Target, bacterial glycine cleavage system protein H: MTIYYGCDIPEDLYYHPDYDSWVRFEDDDCATLGMTDVAQTSAGKLLQIRFKRPGGKLKAGRSAATIESAKWVGPFRLPFDAELLAINETAFRQDVLIANREPYGAGWLIRVRVLDPEAARASLITGETAVFHFRQKIEANEIRCYRCYDEPVPMSD

Starting minibinder: SIANYLKLLYYAKDRKETRAILEEMFAEHNDLKQELRALARRPGGLTLEEHVAVVKKHMPKEDLTKDVLDDIEDTFMIFAWYFENE

A model of the two together, with the target as the first chain:
Amino acid sequence: MTIYYGCDIPEDLYYHPDYDSWVRFEDDDCATLGMTDVAQTSAGKLLQIRFKRPGGKLKAGRSAATIESAKWVGPFRLPFDAELLAINETAFRQDVLIANREPYGAGWLIRVRVLDPEAARASLITGETAVFHFRQKIEANEIRCYRCYDEPVPMSD
Amino acid sequence: SIANYLKLLYYAKDRKETRAILEEMFAEHNDLKQELRALARRPGGLTLEEHVAVVKKHMPKEDLTKDVLDDIEDTFMIFAWYFENE
């Protein structure tokens, strides 16, 4: 785990350099995705997330969820072609700040089946390349990550 | 066109830019704004199903490609936010 200006950057995950998302590849061509610590910090305090319903295929670049935060309202974009298998809606309804508390753990957003694993990995960065990329982004945008210690905050409907 | 505005919303960097794009679109498509606003003002607010149905109704059928239909669905929360903060 690299930590830079309070931002956690796991070295063993894959990342989309433009969408600010992380990817954990799992068994059976499945993957878990979420907002990086940098991404959720940059968006500001999360207020609401609306997920697409599971069961459909999405092309790279499409929204899997729409995020509303203090500073921004916009899409959580899929980094590669995939089938949407699961959404972490229940956790976010109980604590909308879960993505800040555990961005790479309980704060995951979606689980997918990767339609083309080779192409998906080719679109992502990892290891030292990812750390360097996020250090540059942190410096360029003067990002300072933090952890919220407040009690769980239920997501509004 | 509405399709072009939906694409612009996808890349807006903050709430001010998002609002500016929607204000410009609604100035050109006032009937769309009024119909969505009427739905959004009810208890419970604008729903995804209502948003999709209304936006589709105000677009030429030839513009309703798979990509544009996805854009309509993807922008729902942005429209809901707009009317909640009008």

All structures and changes in binding described here were computed predictions, not laboratory measurements.

## Mutant 1: position 10

Changing binder tyrosine 10 to leucine was predicted to improve on the starting design. Tyr10, in helix 1, had rested against target Pro75, whereas Leu10 formed a hydrogen bond through its backbone to target Arg77. The smaller side chain may have let the helix settle into a position that allowed this bond. The replacement was carried forward.

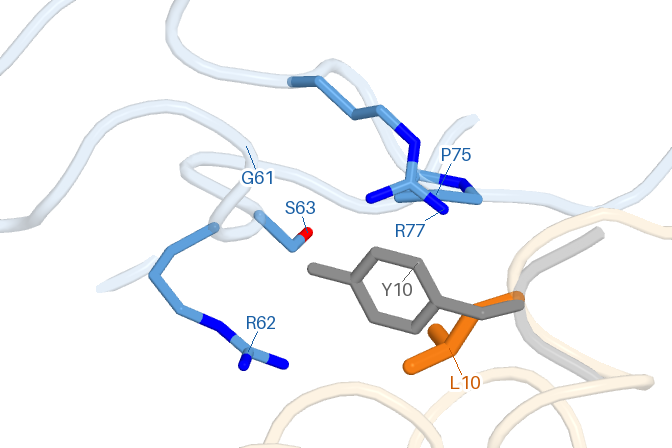
Tyrosine 10 to leucine near target Pro75 and Arg77, with the old side chain gray, the new one orange and target residues blue. Dashes in these pictures mark polar contacts in a single prediction; the text follows the consensus of the predictions, so the two can differ.

## Mutant 2: position 67

For binder aspartate 67 to glutamine, the computed verdict was a loss against the best design so far. Asp67, in helix 5, had formed a salt bridge with target Arg62, but neutral Gln67 made no lasting contact. Binder Asp71 also lost its bridge to that arginine, while binder Asp70 and Glu73 each gained one. The rearranged pairing apparently did not compensate, and Asp67 was kept.

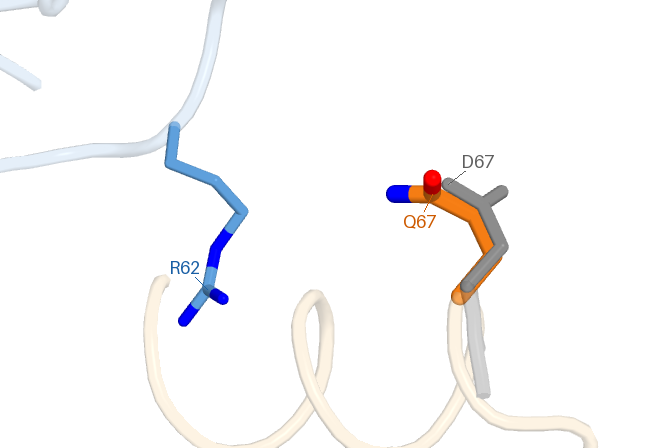
Aspartate 67 to glutamine, with target Arg62.

## Mutant 3: position 74

Modelling indicated that binder aspartate 74 to isoleucine greatly weakened the interface. From helix 5, Asp74 had formed salt bridges with target Lys52 and Arg62, and had both touched target Ser63 and hydrogen-bonded to its backbone. The mutant could not be placed reliably on the target, so its contacts were unknown. A hydrocarbon side chain presumably could not sustain this polar network, and Asp74 was retained.

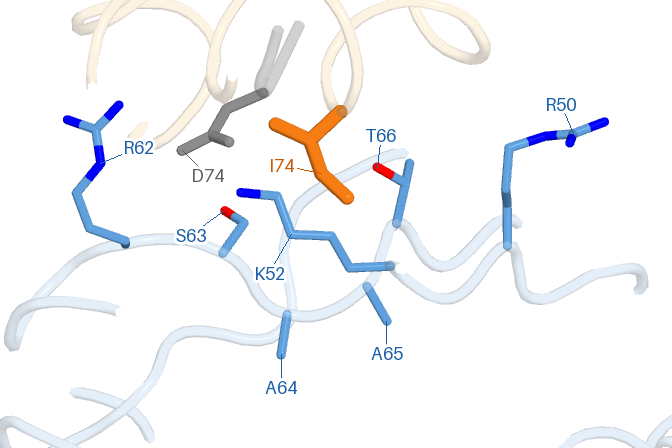
Aspartate 74 to isoleucine, with target Lys52, Arg62, Ser63 and their neighbours.

## Mutant 4: position 14

The binder's aspartate 14 to tryptophan replacement severely compromised predicted affinity. Asp14, in the loop before helix 2, had only grazed target Lys71 and Trp72. Trp14 lay against target Lys71, but neighbouring binder Arg15 lost its hydrogen bond to the backbone of target Ala70. The bulky ring may have distorted the entry into the helix, and it was not adopted.

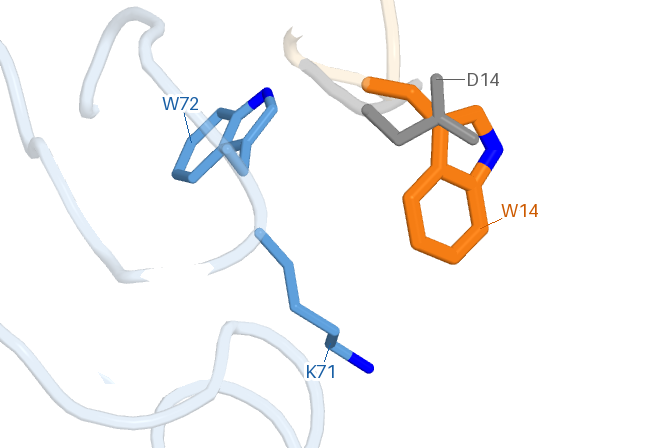
Aspartate 14 to tryptophan, beside target Lys71 and Trp72.

## Mutant 5: position 84

Binder glutamate 84 to tryptophan was classed as reducing predicted affinity. At this helix 5 position, neither residue held a persistent contact with the target, so the contacts did not explain the decline. Glu84 remained in place.

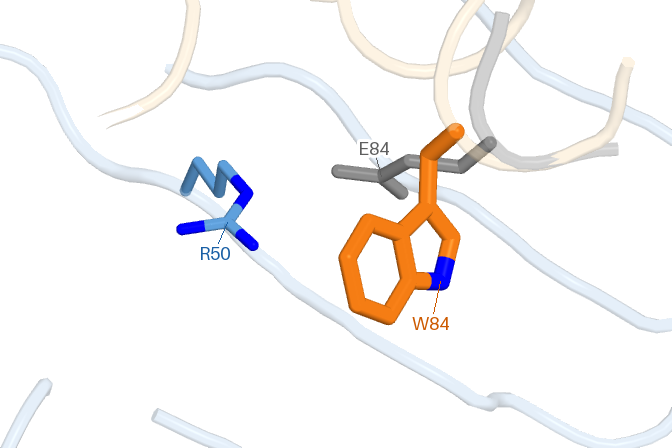
Glutamate 84 to tryptophan, with target Arg50.

## Mutant 6: position 15

Binder arginine 15 to lysine was predicted to be a large improvement. In the best design so far, Arg15 of helix 2 had lain against target Ala70, Lys71 and Trp72, hydrogen-bonding to the Ala70 backbone and sharing a main-chain hydrogen bond with Lys71. Lys15 kept the packing and the main-chain bond, and its side chain bonded to the backbone of target Ser69 instead. It also packed against target Glu68 and formed a salt bridge with it, a bridge that Arg15 had made in the starting design but not alongside Leu10. The more compact lysine seemingly fitted this site better, and it was carried forward.

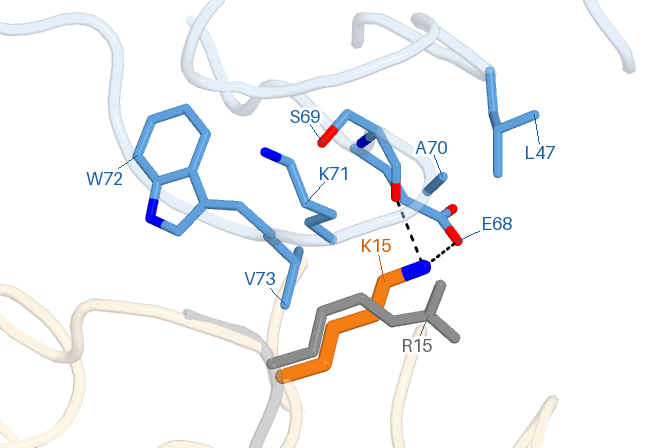
Arginine 15 to lysine, with target Glu68 through Val73.

## Mutant 7: position 14

Changing binder aspartate 14 to serine gave essentially no predicted change from the best design so far. Both residues only brushed target Lys71 and Trp72, suggesting that a small polar side chain sufficed in this loop without a negative charge. Asp14 was kept.

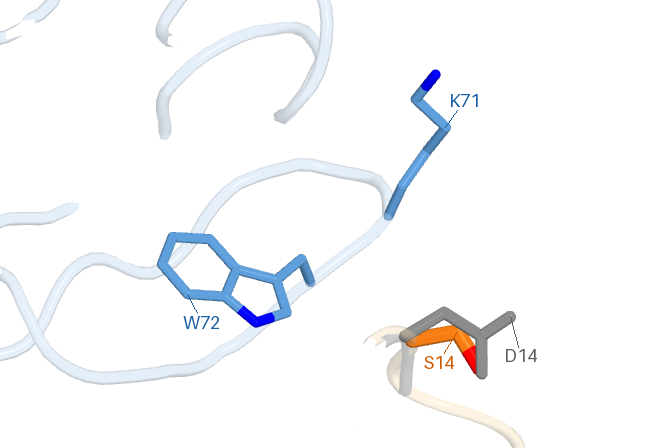
Aspartate 14 to serine, beside target Lys71 and Trp72.

## Mutant 8: position 15

For binder lysine 15 to valine, the computed verdict was neutral. Val15 gave up the contacts with target Glu68, Ser69 and Ala70, but preserved the main-chain bond to target Lys71 and the packing against Lys71 and Trp72. Binder Thr18 gained a contact with target Val73, which may have offset the losses. The salt bridge thus appeared dispensable, and was unlikely to be the whole reason lysine had surpassed arginine. Lys15 was retained.

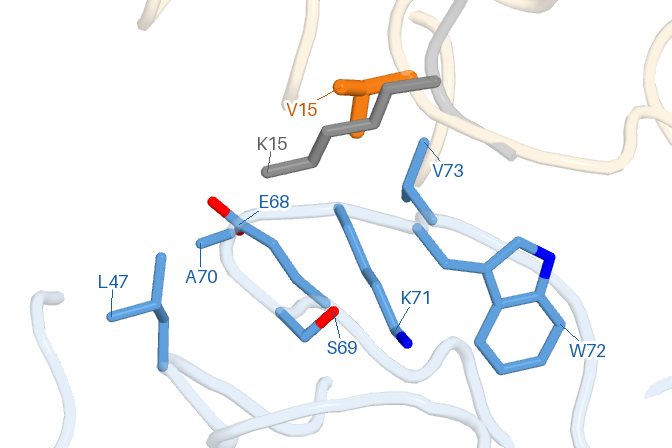
Lysine 15 to valine, with target Glu68 through Val73.

## Mutant 9: position 74

Modelled again, now with Lys15 in the binder, aspartate 74 to isoleucine greatly weakened the interface. Ile74 touched target Ser63 and Pro75 and made a backbone hydrogen bond to target Thr66. However, the salt bridges to target Lys52 and Arg62 and the bond to the Ser63 backbone were gone. Nonpolar contact seemed a poor substitute in this positively charged patch, and Asp74 stayed.

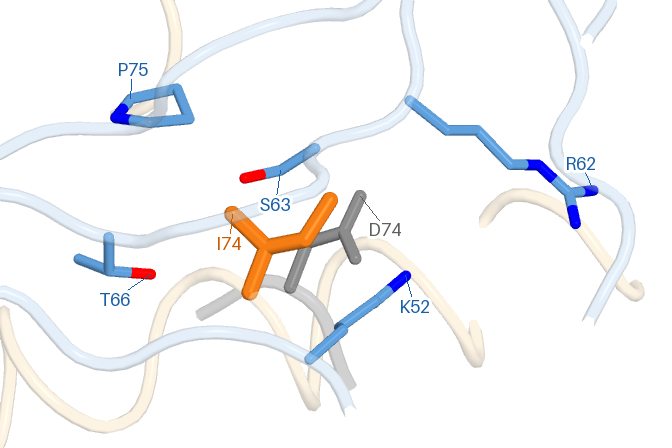
Aspartate 74 to isoleucine, with target Lys52, Arg62, Ser63, Thr66 and Pro75.

## Mutant 10: position 74

The binder's aspartate 74 to tyrosine replacement sharply lowered predicted affinity. Tyr74 lay against target Lys52, Arg62 and Ser63, kept the hydrogen bond to the Ser63 backbone, and bonded through its own backbone to target Thr66. It could not form the aspartate's salt bridges, although binder Glu73 picked up one with target Lys52. Together with the isoleucine result, this pointed to a need for a compact negative charge at position 74 itself. Tyrosine was rejected.

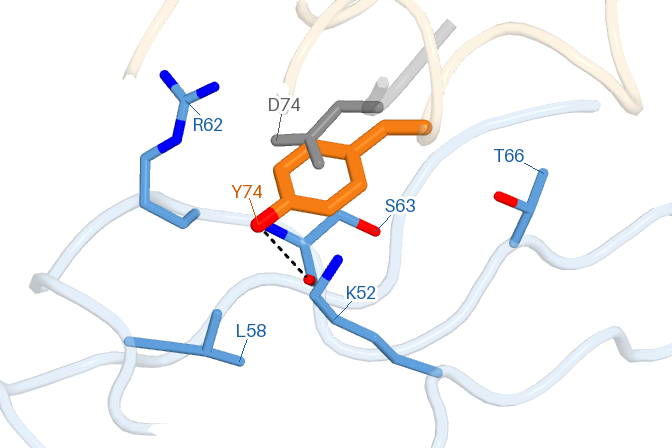
Aspartate 74 to tyrosine, with target Lys52, Arg62, Ser63 and Thr66.

## Mutant 11: position 11

Binder tyrosine 11 to glutamate was classed as neutral for predicted affinity. Tyr11, in helix 1, had leaned on target Arg77, whereas Glu11 scarcely reached it and formed no salt bridge despite its complementary charge. The aromatic contact seemed to contribute little, but with no gain from the replacement, Tyr11 was kept.

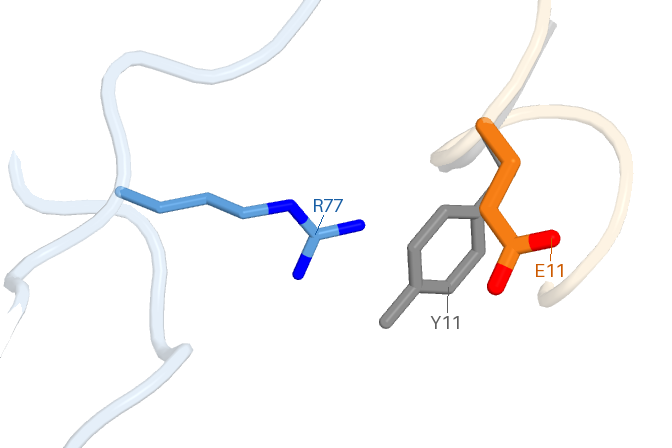
Tyrosine 11 to glutamate, with target Arg77.

## Mutant 12: position 81

Binder tryptophan 81 to tyrosine was expected to make little difference. Both rings extended from helix 5 onto target Glu68 and Val73, and in the mutant binder Thr18 also met that valine. A smaller aromatic residue apparently covered this stretch of strand adequately. Trp81 was retained.

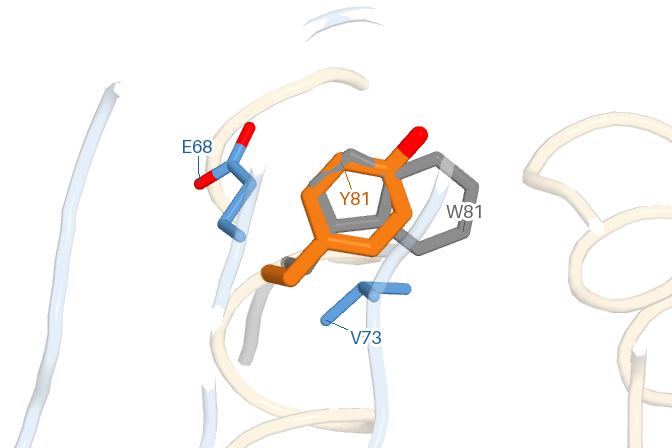
Tryptophan 81 to tyrosine, with target Glu68 and Val73.

## Mutant 13: position 13

Changing binder lysine 13 to arginine left predicted binding about level with the best design so far. Either loop residue made only glancing contact with target Trp72, consistent with a peripheral position that tolerated an exchange of long, basic side chains. Lys13 stayed.

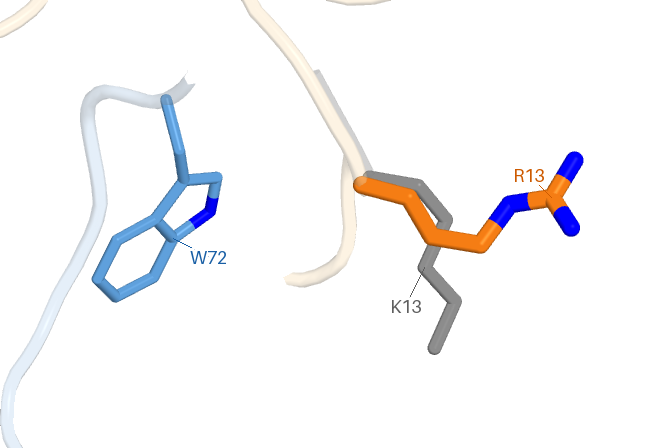
Lysine 13 to arginine, with target Trp72.

## Mutant 14: position 10

For binder leucine 10 to tryptophan, the computed verdict was a loss. Leu10 by this stage both touched target Pro75 and made its backbone hydrogen bond to target Arg77, and Trp10 kept only the proline contact. Binder Tyr11 also parted from target Arg77, and binder Asp67 lost its salt bridge to target Arg62. As with the original tyrosine, a large ring may have kept helix 1 from seating well. Leu10 was kept.

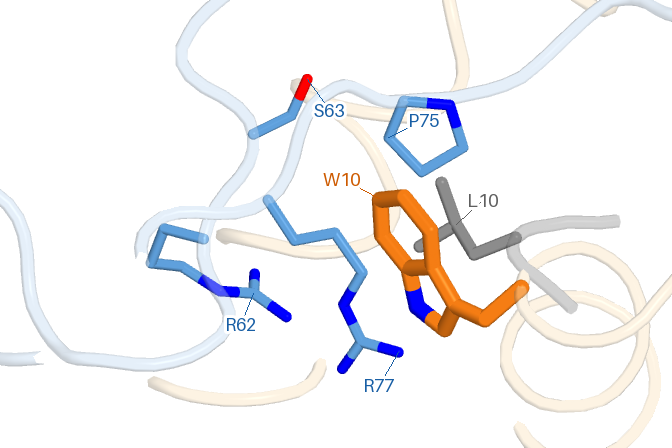
Leucine 10 to tryptophan, with target Arg62, Pro75 and Arg77.

## Mutant 15: position 14

Modelling indicated that binder aspartate 14 to alanine weakened the interface. Ala14 skimmed target Lys71 and Trp72 as Asp14 had, and binder Thr18 gained contact with target Val73, so the contacts offered no explanation. One possibility was helix capping: aspartate and serine can accept hydrogen bonds from the exposed backbone at the start of a helix, whereas alanine and tryptophan side chains cannot. This fitted all four residues examined just ahead of helix 2. Asp14 was retained.

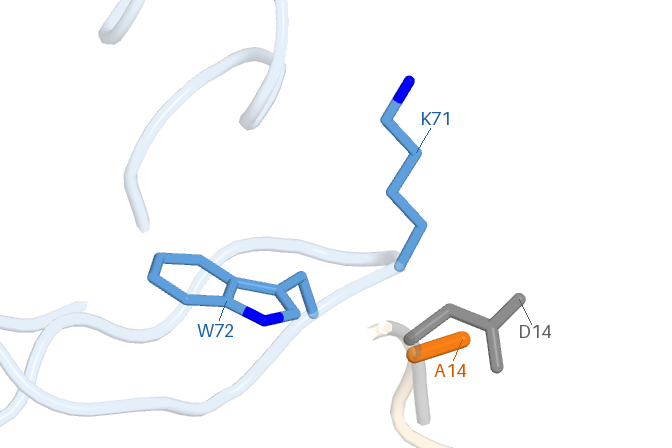
Aspartate 14 to alanine, beside target Lys71 and Trp72.

## Mutant 16: position 15

The binder's lysine 15 to glutamate replacement severely compromised predicted affinity. Glu15 retained only the main-chain bond to target Lys71, losing all packing, the salt bridge to target Glu68 and the bond to target Ser69. Binder Asp67 also lost its bridge to target Arg62. Because uncharged valine had been tolerated, repulsion from target Glu68 and the lost packing were likelier causes than the missing positive charge alone. Lys15 stayed.

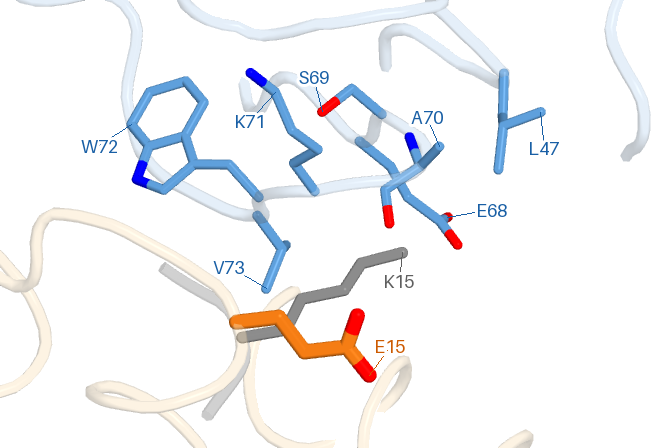
Lysine 15 to glutamate, with target Glu68 through Val73.

## Mutant 17: position 84

Binder glutamate 84 to lysine was classed as enhancing predicted affinity. In the best design so far, Glu84 had come to form a salt bridge with target Arg50, whereas Lys84 had no stable partner on the target. Target Arg50 instead gained a contact with binder Phe76 and lost one with binder Met77. Arginine can interact favorably with an aromatic ring, so the benefit may have arisen indirectly from this rearrangement. The replacement was carried forward.

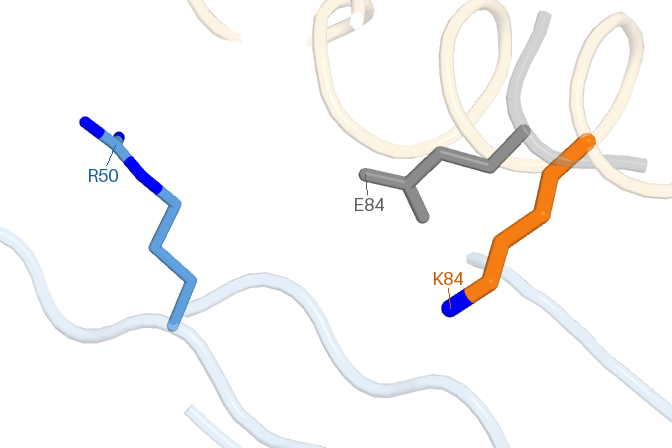
Glutamate 84 to lysine, with target Arg50.

## Final design and predicted preferences

The best design overall combined tyrosine 10 to leucine, arginine 15 to lysine and glutamate 84 to lysine. It ranked far above the starting design in predicted binding, and its interface was modelled with confidence.

Final sequence: SIANYLKLLLYAKDKKETRAILEEMFAEHNDLKQELRALARRPGGLTLEEHVAVVKKHMPKEDLTKDVLDDIEDTFMIFAWYFKNE

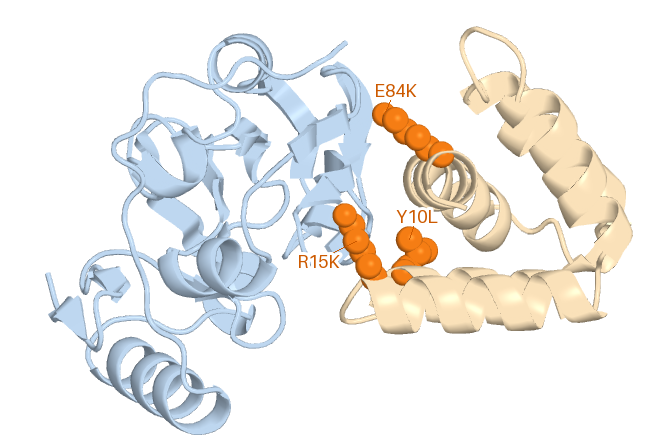
The whole final complex, with the target pale blue, the binder pale orange and the side chains that differ from the start as orange spheres.

The predictions favored an acidic face on binder helix 5, with Asp74 bridging target Lys52 and Arg62, and binder Asp67 and Asp71 also engaging that arginine. Further along, they favored hydrophobic cover for the target's strands: binder Phe76 met target Arg50, while binder Met77, Ile78 and Trp81 together covered target Gln48, Thr66, Glu68 and Val73. Of these hydrophobic positions only 81 was varied, and tyrosine served about as well there. At binder position 84, lysine was preferred to glutamate, although it held no steady contact with the target.

Near the binder's amino terminus, the predictions favored leucine at position 10 against target Pro75, and a small polar residue, aspartate or serine, at 14. At 15 they favored lysine or valine over arginine, packed against target Lys71 and Trp72. Binder positions 11 and 13 tolerated the replacements tried. The binder changes that the predictions argued against were removing the negative charge at 67 and especially 74, placing an acid at 15 beside target Glu68, and using a large aromatic at 10, alanine or tryptophan at 14, or tryptophan at 84.